Researcher: Which surface of the target, a DUF1508 domain-containing protein, does this nanobody cover?

The target sequence is MLKSYYFIHTKDDQGQYVVHTEDCAFLGDAASRKLIGLHMSGESAIDEAKQMTNETDFNGCFYCAYSSHKK

The starting nanobody is QVQLVETGGGLVQPGGSLRLSCTASGFTVSDYNMYWVRQAPGKGLEWLSGIEAEEDDPSYARSVKGRFTISRDNAKNTLYLQMNSLQPDDTAVYFCVKAAFDYYTQTVTYYWGQGTQVTVSS

A model of the two together, with the target as the first chain:
Amino acid sequence: MLKSYYFIHTKDDQGQYVVHTEDCAFLGDAASRKLIGLHMSGESAIDEAKQMTNETDFNGCFYCAYSSHKK
Amino acid sequence: QVQLVETGGGLVQPGGSLRLSCTASGFTVSDYNMYWVRQAPGKGLEWLSGIEAEEDDPSYARSVKGRFTISRDNAKNTLYLQMNSLQPDDTAVYFCVKAAFDYYTQTVTYYWGQGTQVTVSS
Repeated sequence: MLKSYYFIHTKDDQGQYVVHTEDCAFLGDAASRKLIGLHMSGESAIDEAKQMTNETDFNGCFYCAYSSHKK
Repeated sequence: QVQLVETGGGLVQPGGSLRLSCTASGFTVSDYNMYWVRQAPGKGLEWLSGIEAEEDDPSYARSVKGRFTISRDNAKNTLYLQMNSLQPDDTAVYFCVKAAFDYYTQTVTYYWGQGTQVTVSS
């Protein structure tokens, strides 16, 4: 399903940038997030975010991007 | 009565430029997240650029950053995509997309234009 994805551009306590859908309760405010675009999956969104930033430490949100979430 | 109409597509040689327009009716462009998305022959949808509601800091996919520029003209209620340095693999149907949050369903609904064909060929 095509959805808008964002990442929080400050790493979490695990050293990861967390990827969320636009309607996630944990998305944060506009100042703390960056649009990744429209993607069919969290995995596709993470791939784009890595290319946009040249970073590798991305993880899907447990609640809104579960399929791409790593413990 | 949301309507999005893309114009400005056509045939262009490699290295050329085009400016796509998306004229909106039934809503104010600056009030919503707006995107450009394309679909190349035999491929899936590819997000290119977006501009958030009331923001002036657009975002770009890595594949088009530096070559494409999204903008809007609020007086004309129109979203633009300036495309420079076009190459054959930019050949696609280009869509304007509005994102709207539906409070009652807690989902985002996407409204699409009909698309405009861009063909880059010598």

Modeller: The modelled site consists mainly of strands, around target residues 3–6 and 33–38, with neighbouring loops and helices. All the structures and binding effects here come from computation, and none is measured. Numbering runs sequentially along each chain, without an antibody scheme.

Researcher: What do the nanobody mutations Y35F in CDR1 and T107V in CDR3 do?

Modeller: The start has no reliable pose, so its contacts are unknown. The pair is expected to hurt. The variant cannot be placed reliably either, leaving the cause open.

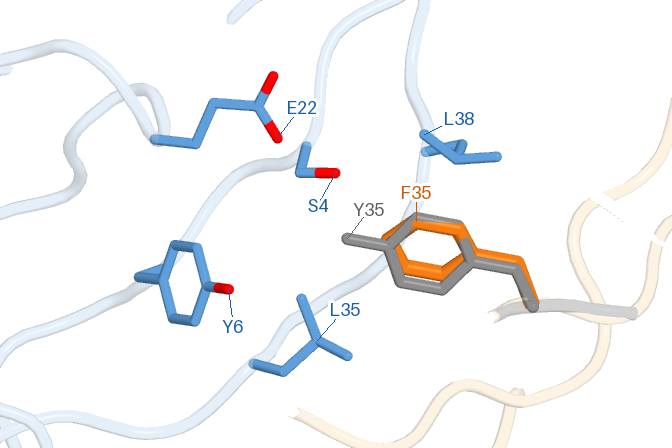
Y35F is shown with the old side chain gray, the new one orange, and target S4, Y6, E22, L35 and L38 blue. In every panel, a dashed line is a polar contact in that particular model; the discussion ignores those that don't recur across predictions.

Researcher: And Y35W with S59D in CDR2?

Modeller: Again there are no starting contacts to consult. Predicted binding is weaker, with no trustworthy pose to explain it, and the start remains the running best.

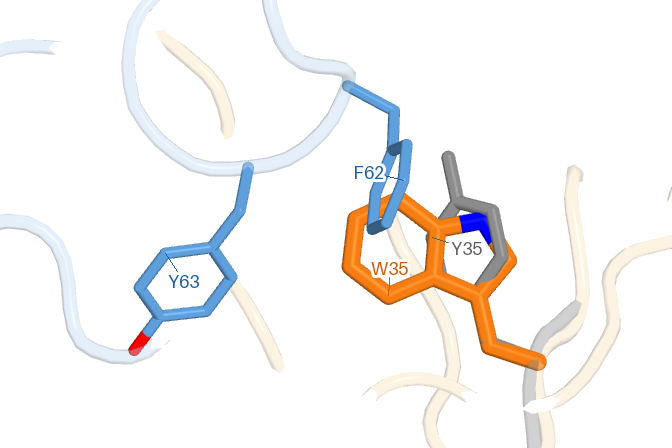
Y35W appears with target F62 and Y63, the old binder laid onto the new pose.

Researcher: What about P58I in CDR2 with Q106R in CDR3?

Modeller: Neither old residue has known partners. These mutations are expected to help, and both are carried forward. A pose now emerges, with I58 making a backbone hydrogen bond to target K34 and R106 resting against target A25. Replacing proline may free the backbone to pair with the target strand, though either mutation could be responsible.

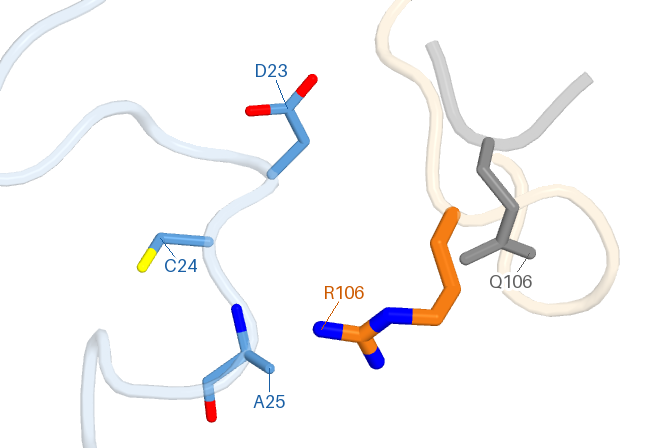
Q106R is drawn with target D23, C24 and A25.

Researcher: How does E52Y fare on that new running best?

Modeller: E52, in CDR2, hydrogen-bonds to target Y6 and lies against it and target L35. Tyrosine is expected to reduce affinity sharply. The pose becomes uncertain, perhaps because the ring is too bulky here.

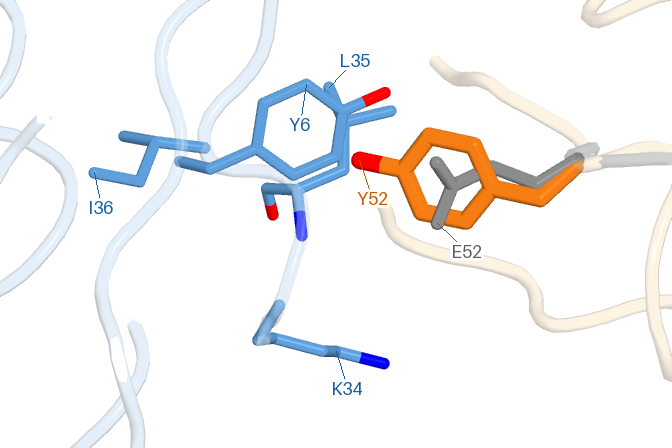
E52Y is laid onto the earlier pose beside target Y6, K34, L35 and I36.

Researcher: Suppose CDR2 takes D57S and S59G.

Modeller: D57 forms a salt bridge with target K34, while S59 hydrogen-bonds to that lysine and touches target L35. Predicted binding is much weaker. No dependable pose remains, plausibly because the lysine loses both partners at once.

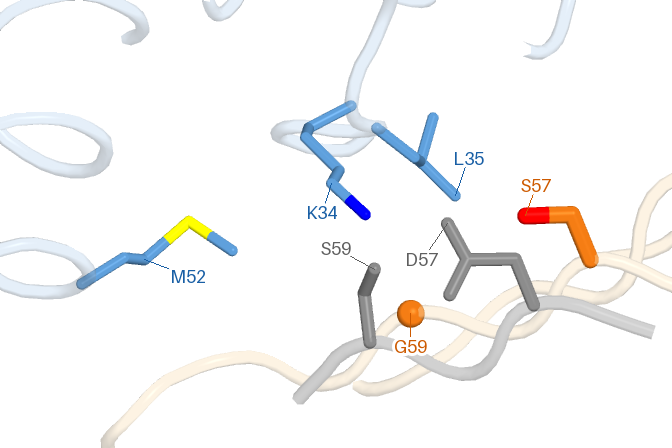
D57S and S59G appear with target K34, L35 and M52.

Researcher: What does V108L do in CDR3?

Modeller: V108 sits against E22 in a target loop. Leucine is expected to hurt. It reaches target D23 as well as E22, and nanobody N33 and R62 gain hydrogen bonds to target E22 and Q51, respectively. These added contacts don't explain the decline.

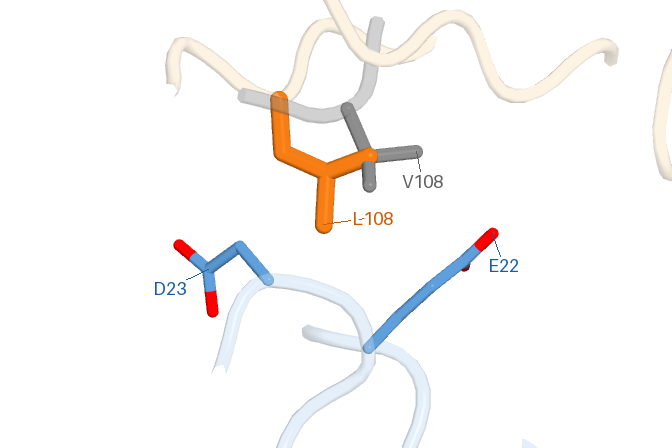
V108L is shown beside target E22 and D23.

Researcher: And N33V in CDR1?

Modeller: N33 hydrogen-bonds to target Y6 in the running best. The mutation is expected to hurt badly, and the pose is no longer clear. Valine's side chain cannot make that bond, which may be why.

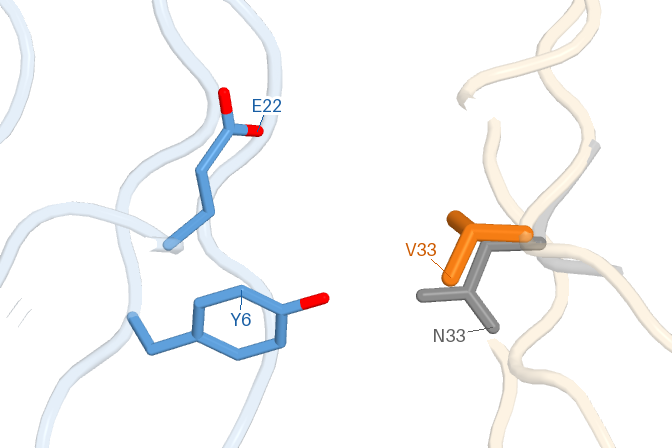
N33V is drawn with target Y6 and E22.

Researcher: What happens with V108T?

Modeller: The valine, as before, touches target E22. Threonine is expected to enhance affinity greatly and joins the running best. It keeps that contact and adds a hydrogen bond to E22. Elsewhere, nanobody W112 meets target L38, while E52 stops packing against target Y6. Threonine probably suits the spot because it has valine's shape but offers the carboxylate a hydroxyl.

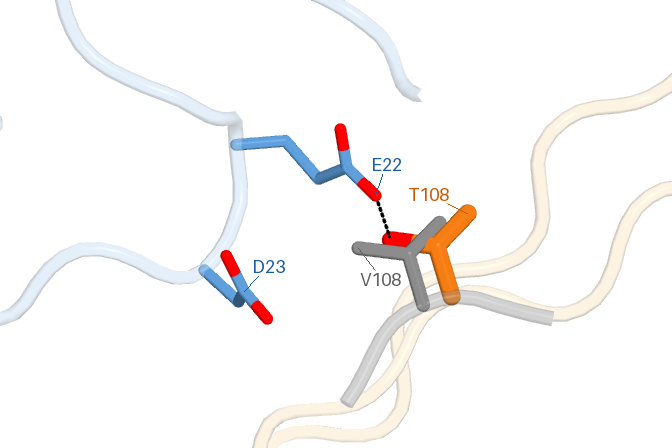
V108T appears beside target E22 and D23.

Researcher: How about G50L together with E52Y?

Modeller: G50, in CDR2, just grazes target L35, and E52 contacts that leucine while hydrogen-bonding to target Y6. Predicted binding is far weaker, with no settled pose. Crowding seems likely, but E52Y is already unfavourable alone, so the part played by G50L is unknown.

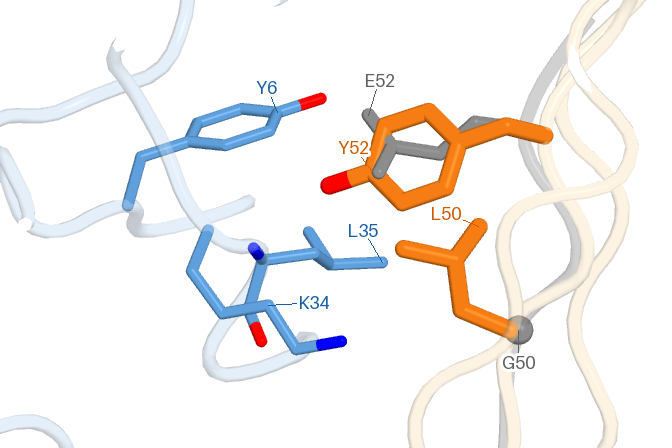
G50L and E52Y are laid onto the earlier pose near target Y6, K34 and L35.

Researcher: And Y35I with E54Q in CDR2?

Modeller: Y35 hydrogen-bonds to target S4 and leans on target L35 and L38, whereas E54 only brushes target A30 and R33. The pair is expected to reduce affinity severely. The pose is unresolved, and losing tyrosine's ring and hydroxyl is a plausible cause, though E54Q may contribute.

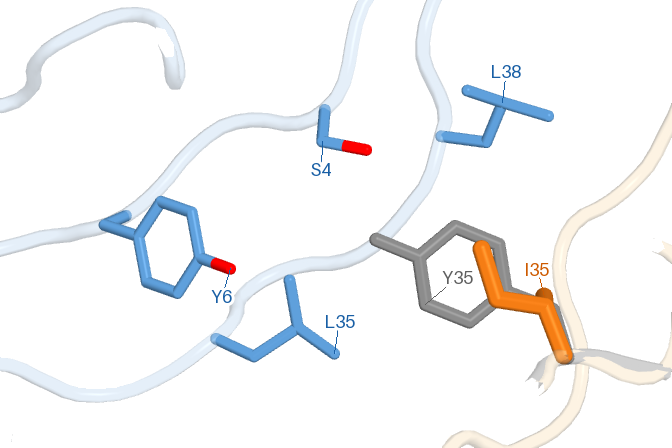
Y35I is overlaid on the earlier pose with target S4, Y6, L35 and L38.

Researcher: What about Y110G in CDR3?

Modeller: Y110 hydrogen-bonds to target E22 and to both backbone and side chain of target S4, and it packs against target L38. Glycine is expected to hurt greatly. The nanobody has no clear placement, presumably because no side chain is left to link those residues.

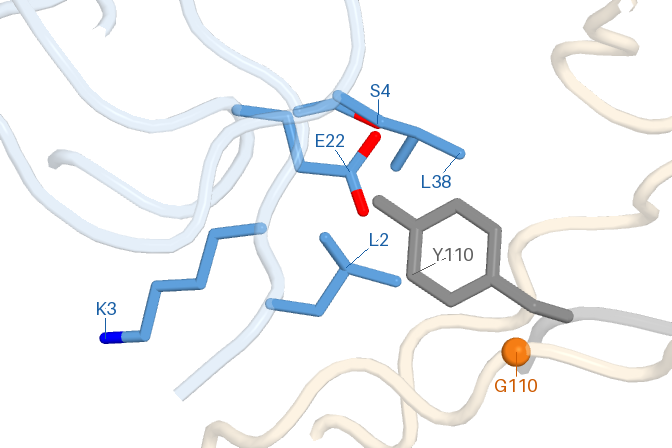
Y110G is shown with target L2, K3, S4, E22 and L38.

Researcher: What if Y35L comes with S59D?

Modeller: Y35 engages target S4, L35 and L38, and S59 hydrogen-bonds to target K34. This variant's predicted binding is much weaker, and its pose is doubtful. Aspartate might seem suited to a lysine, but any benefit could be outweighed by losing the tyrosine.

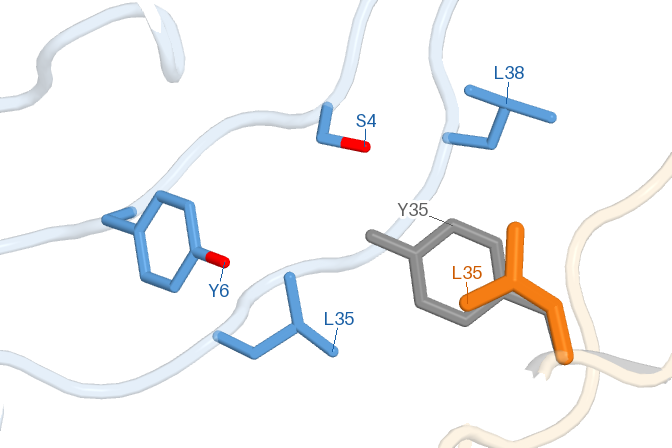
Y35L is laid onto the earlier pose beside target S4, Y6, L35 and L38.

Researcher: And Y35L with S59N?

Modeller: The same contacts are at stake. This pair too is expected to reduce affinity sharply, leaving no reliable pose. A neutral residue at 59 brings no rescue, which points toward the shared Y35L without isolating it.

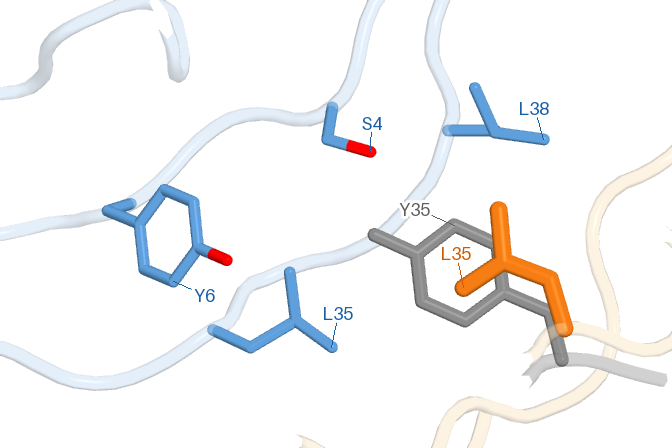
Y35L is drawn with target S4, Y6, L35 and L38.

Researcher: What comes of Y32H in CDR1 and E55N in CDR2?

Modeller: Neither old residue touches the target consistently. Predicted binding is stronger, so both mutations enter the running best. H32 still has no steady partner, and N55 merely skims target A30, so the contacts offer little explanation.

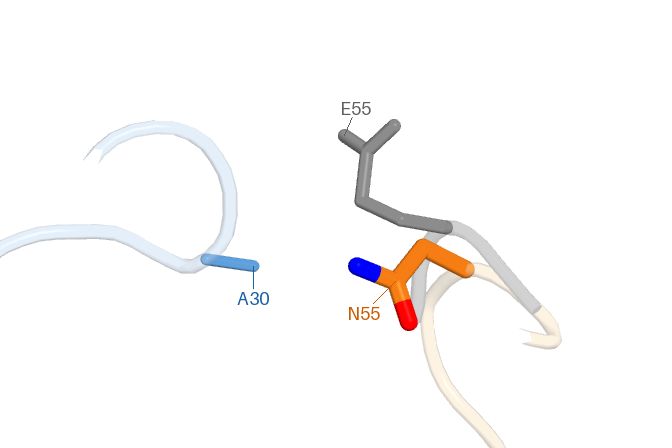
E55N appears with target A30.

Researcher: How do E52H and T108V fare together?

Modeller: In this running best, E52 hydrogen-bonds to target Y6 and packs against Y6 and L35, while T108 touches target E22 without the earlier hydrogen bond. The combination is expected to hurt badly, and the pose turns uncertain. It undoes a favourable mutation and puts a ring at 52, and either could matter.

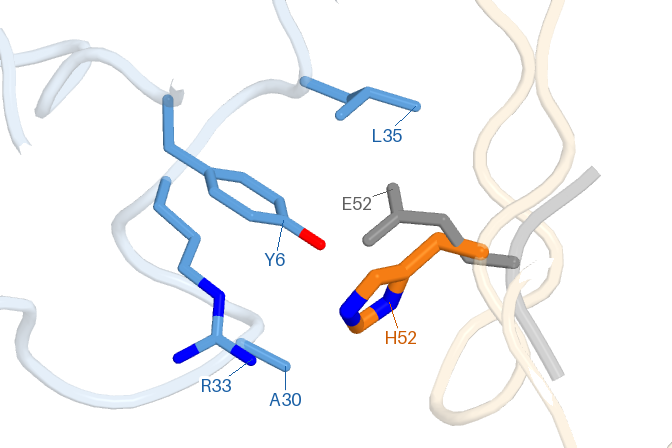
E52H is shown with target Y6, A30, R33 and L35.

Researcher: What about Y35F with E54D?

Modeller: Y35 bonds to target S4 and contacts target L35 and L38. E54 now rests on target A30 and forms a salt bridge with target R33. The pair is expected to reduce affinity. F35 keeps both leucine contacts but loses the bond, and D54 keeps the bridge but loses A30. Nanobody W47 also leaves target L35, while Y110 gains target K3. The missing hydroxyl or the shorter acid could account for the cost.

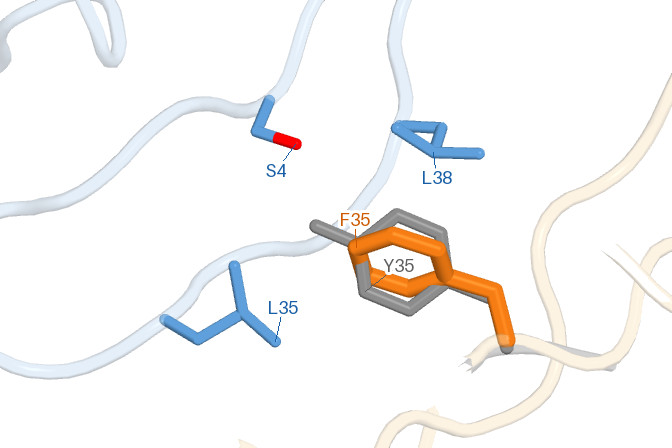
Y35F is drawn beside target S4, L35 and L38.

Researcher: And E52I alone?

Modeller: E52 has its hydrogen bond to target Y6 and its packing against Y6 and L35. Predicted binding is about the same, so the running best stands. Isoleucine preserves the packing without the bond. Nanobody S59 trades its bond to target K34 for one to the backbone of target L35, and packs there too. Fit may matter more than charge at 52.

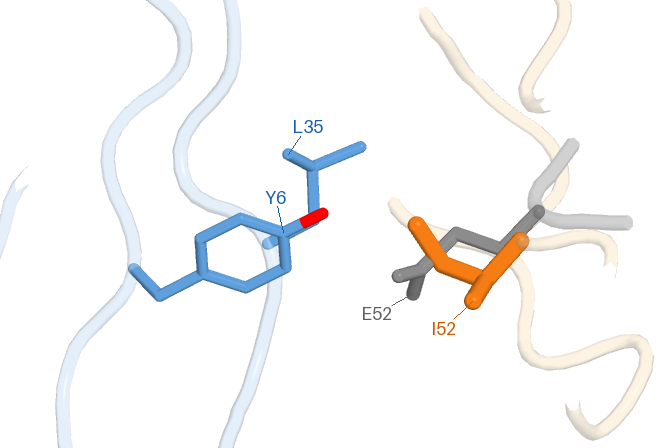
E52I appears with target Y6 and L35.

Researcher: What do E52M and Y110K do?

Modeller: E52 contacts target Y6 and L35, and Y110 bonds to target S4 and E22 while touching L38. Expected affinity is essentially unchanged, and neither mutation is kept. M52 retains the packing, and K110 loses S4 but still touches L38 and forms a salt bridge with E22. Nanobody S59 gains packing and a hydrogen bond at target L35, and T108 a backbone bond to target D23. These gains may offset the lost bonds.

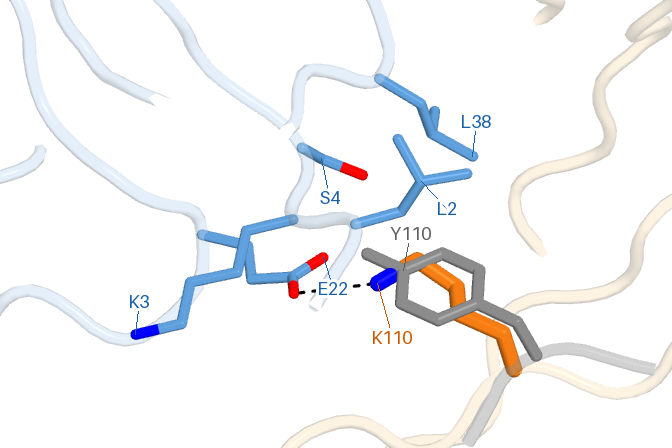
Y110K is shown with target L2, K3, S4, E22 and L38.

Researcher: And D57E with Y110D?

Modeller: D57 pairs with target K34, and Y110 links target S4, E22 and L38. Predicted binding is far weaker, with no credible pose. A short acid at 110 would probably repel E22 and miss L38, although the longer acid at 57 may also cost something.

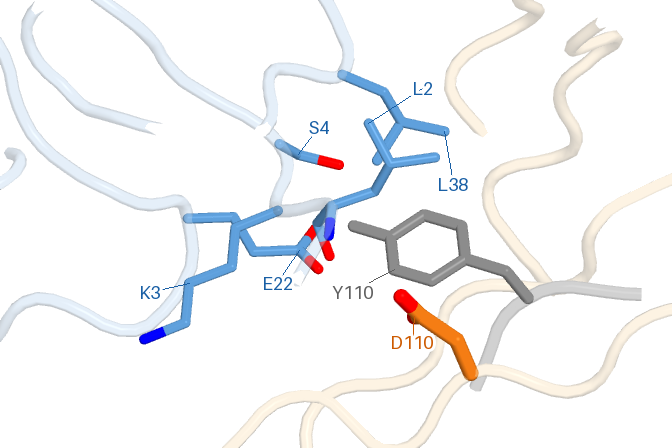
Y110D is drawn with target L2, K3, S4, E22 and L38.

Researcher: Which variant comes out best overall?

Modeller: The one carrying Y32H, E55N, P58I, Q106R and V108T. Its predicted binding is much stronger than the start's, and its interface is modelled with confidence.

Its sequence is QVQLVETGGGLVQPGGSLRLSCTASGFTVSDHNMYWVRQAPGKGLEWLSGIEAENDDISYARSVKGRFTISRDNAKNTLYLQMNSLQPDDTAVYFCVKAAFDYYTRTTTYYWGQGTQVTVSS

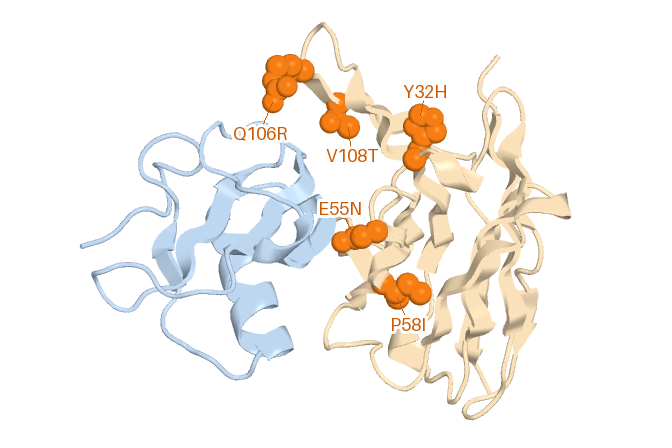
The whole complex shows the target pale blue, the binder pale orange, and side chains differing from the start as orange spheres.

Researcher: So what does this target want from a binder?

Modeller: The predictions favour covering target L35 and L38 with aromatic side chains while satisfying the polar groups nearby. Nanobody Y35 and Y110 do both, bonding to target S4, with framework W47 and W112 adding packing. Beside target E22, they favour threonine at 108 over valine or leucine. Lysine at 110 is tolerated, at least alongside M52.

In CDR2, the favoured design holds target K34 through D57, S59 and the backbone of I58, and pairs E54 with target R33. Position 52 accepts glutamate, isoleucine or methionine against target Y6 and L35.

The predictions argue against tyrosine at 52, valine at 33 and glycine at 110. With less certainty, because the mutations come in pairs, they also disfavour replacing Y35, histidine at 52, aspartate at 110, and removing the D57 and S59 side-chain contacts with target K34 together.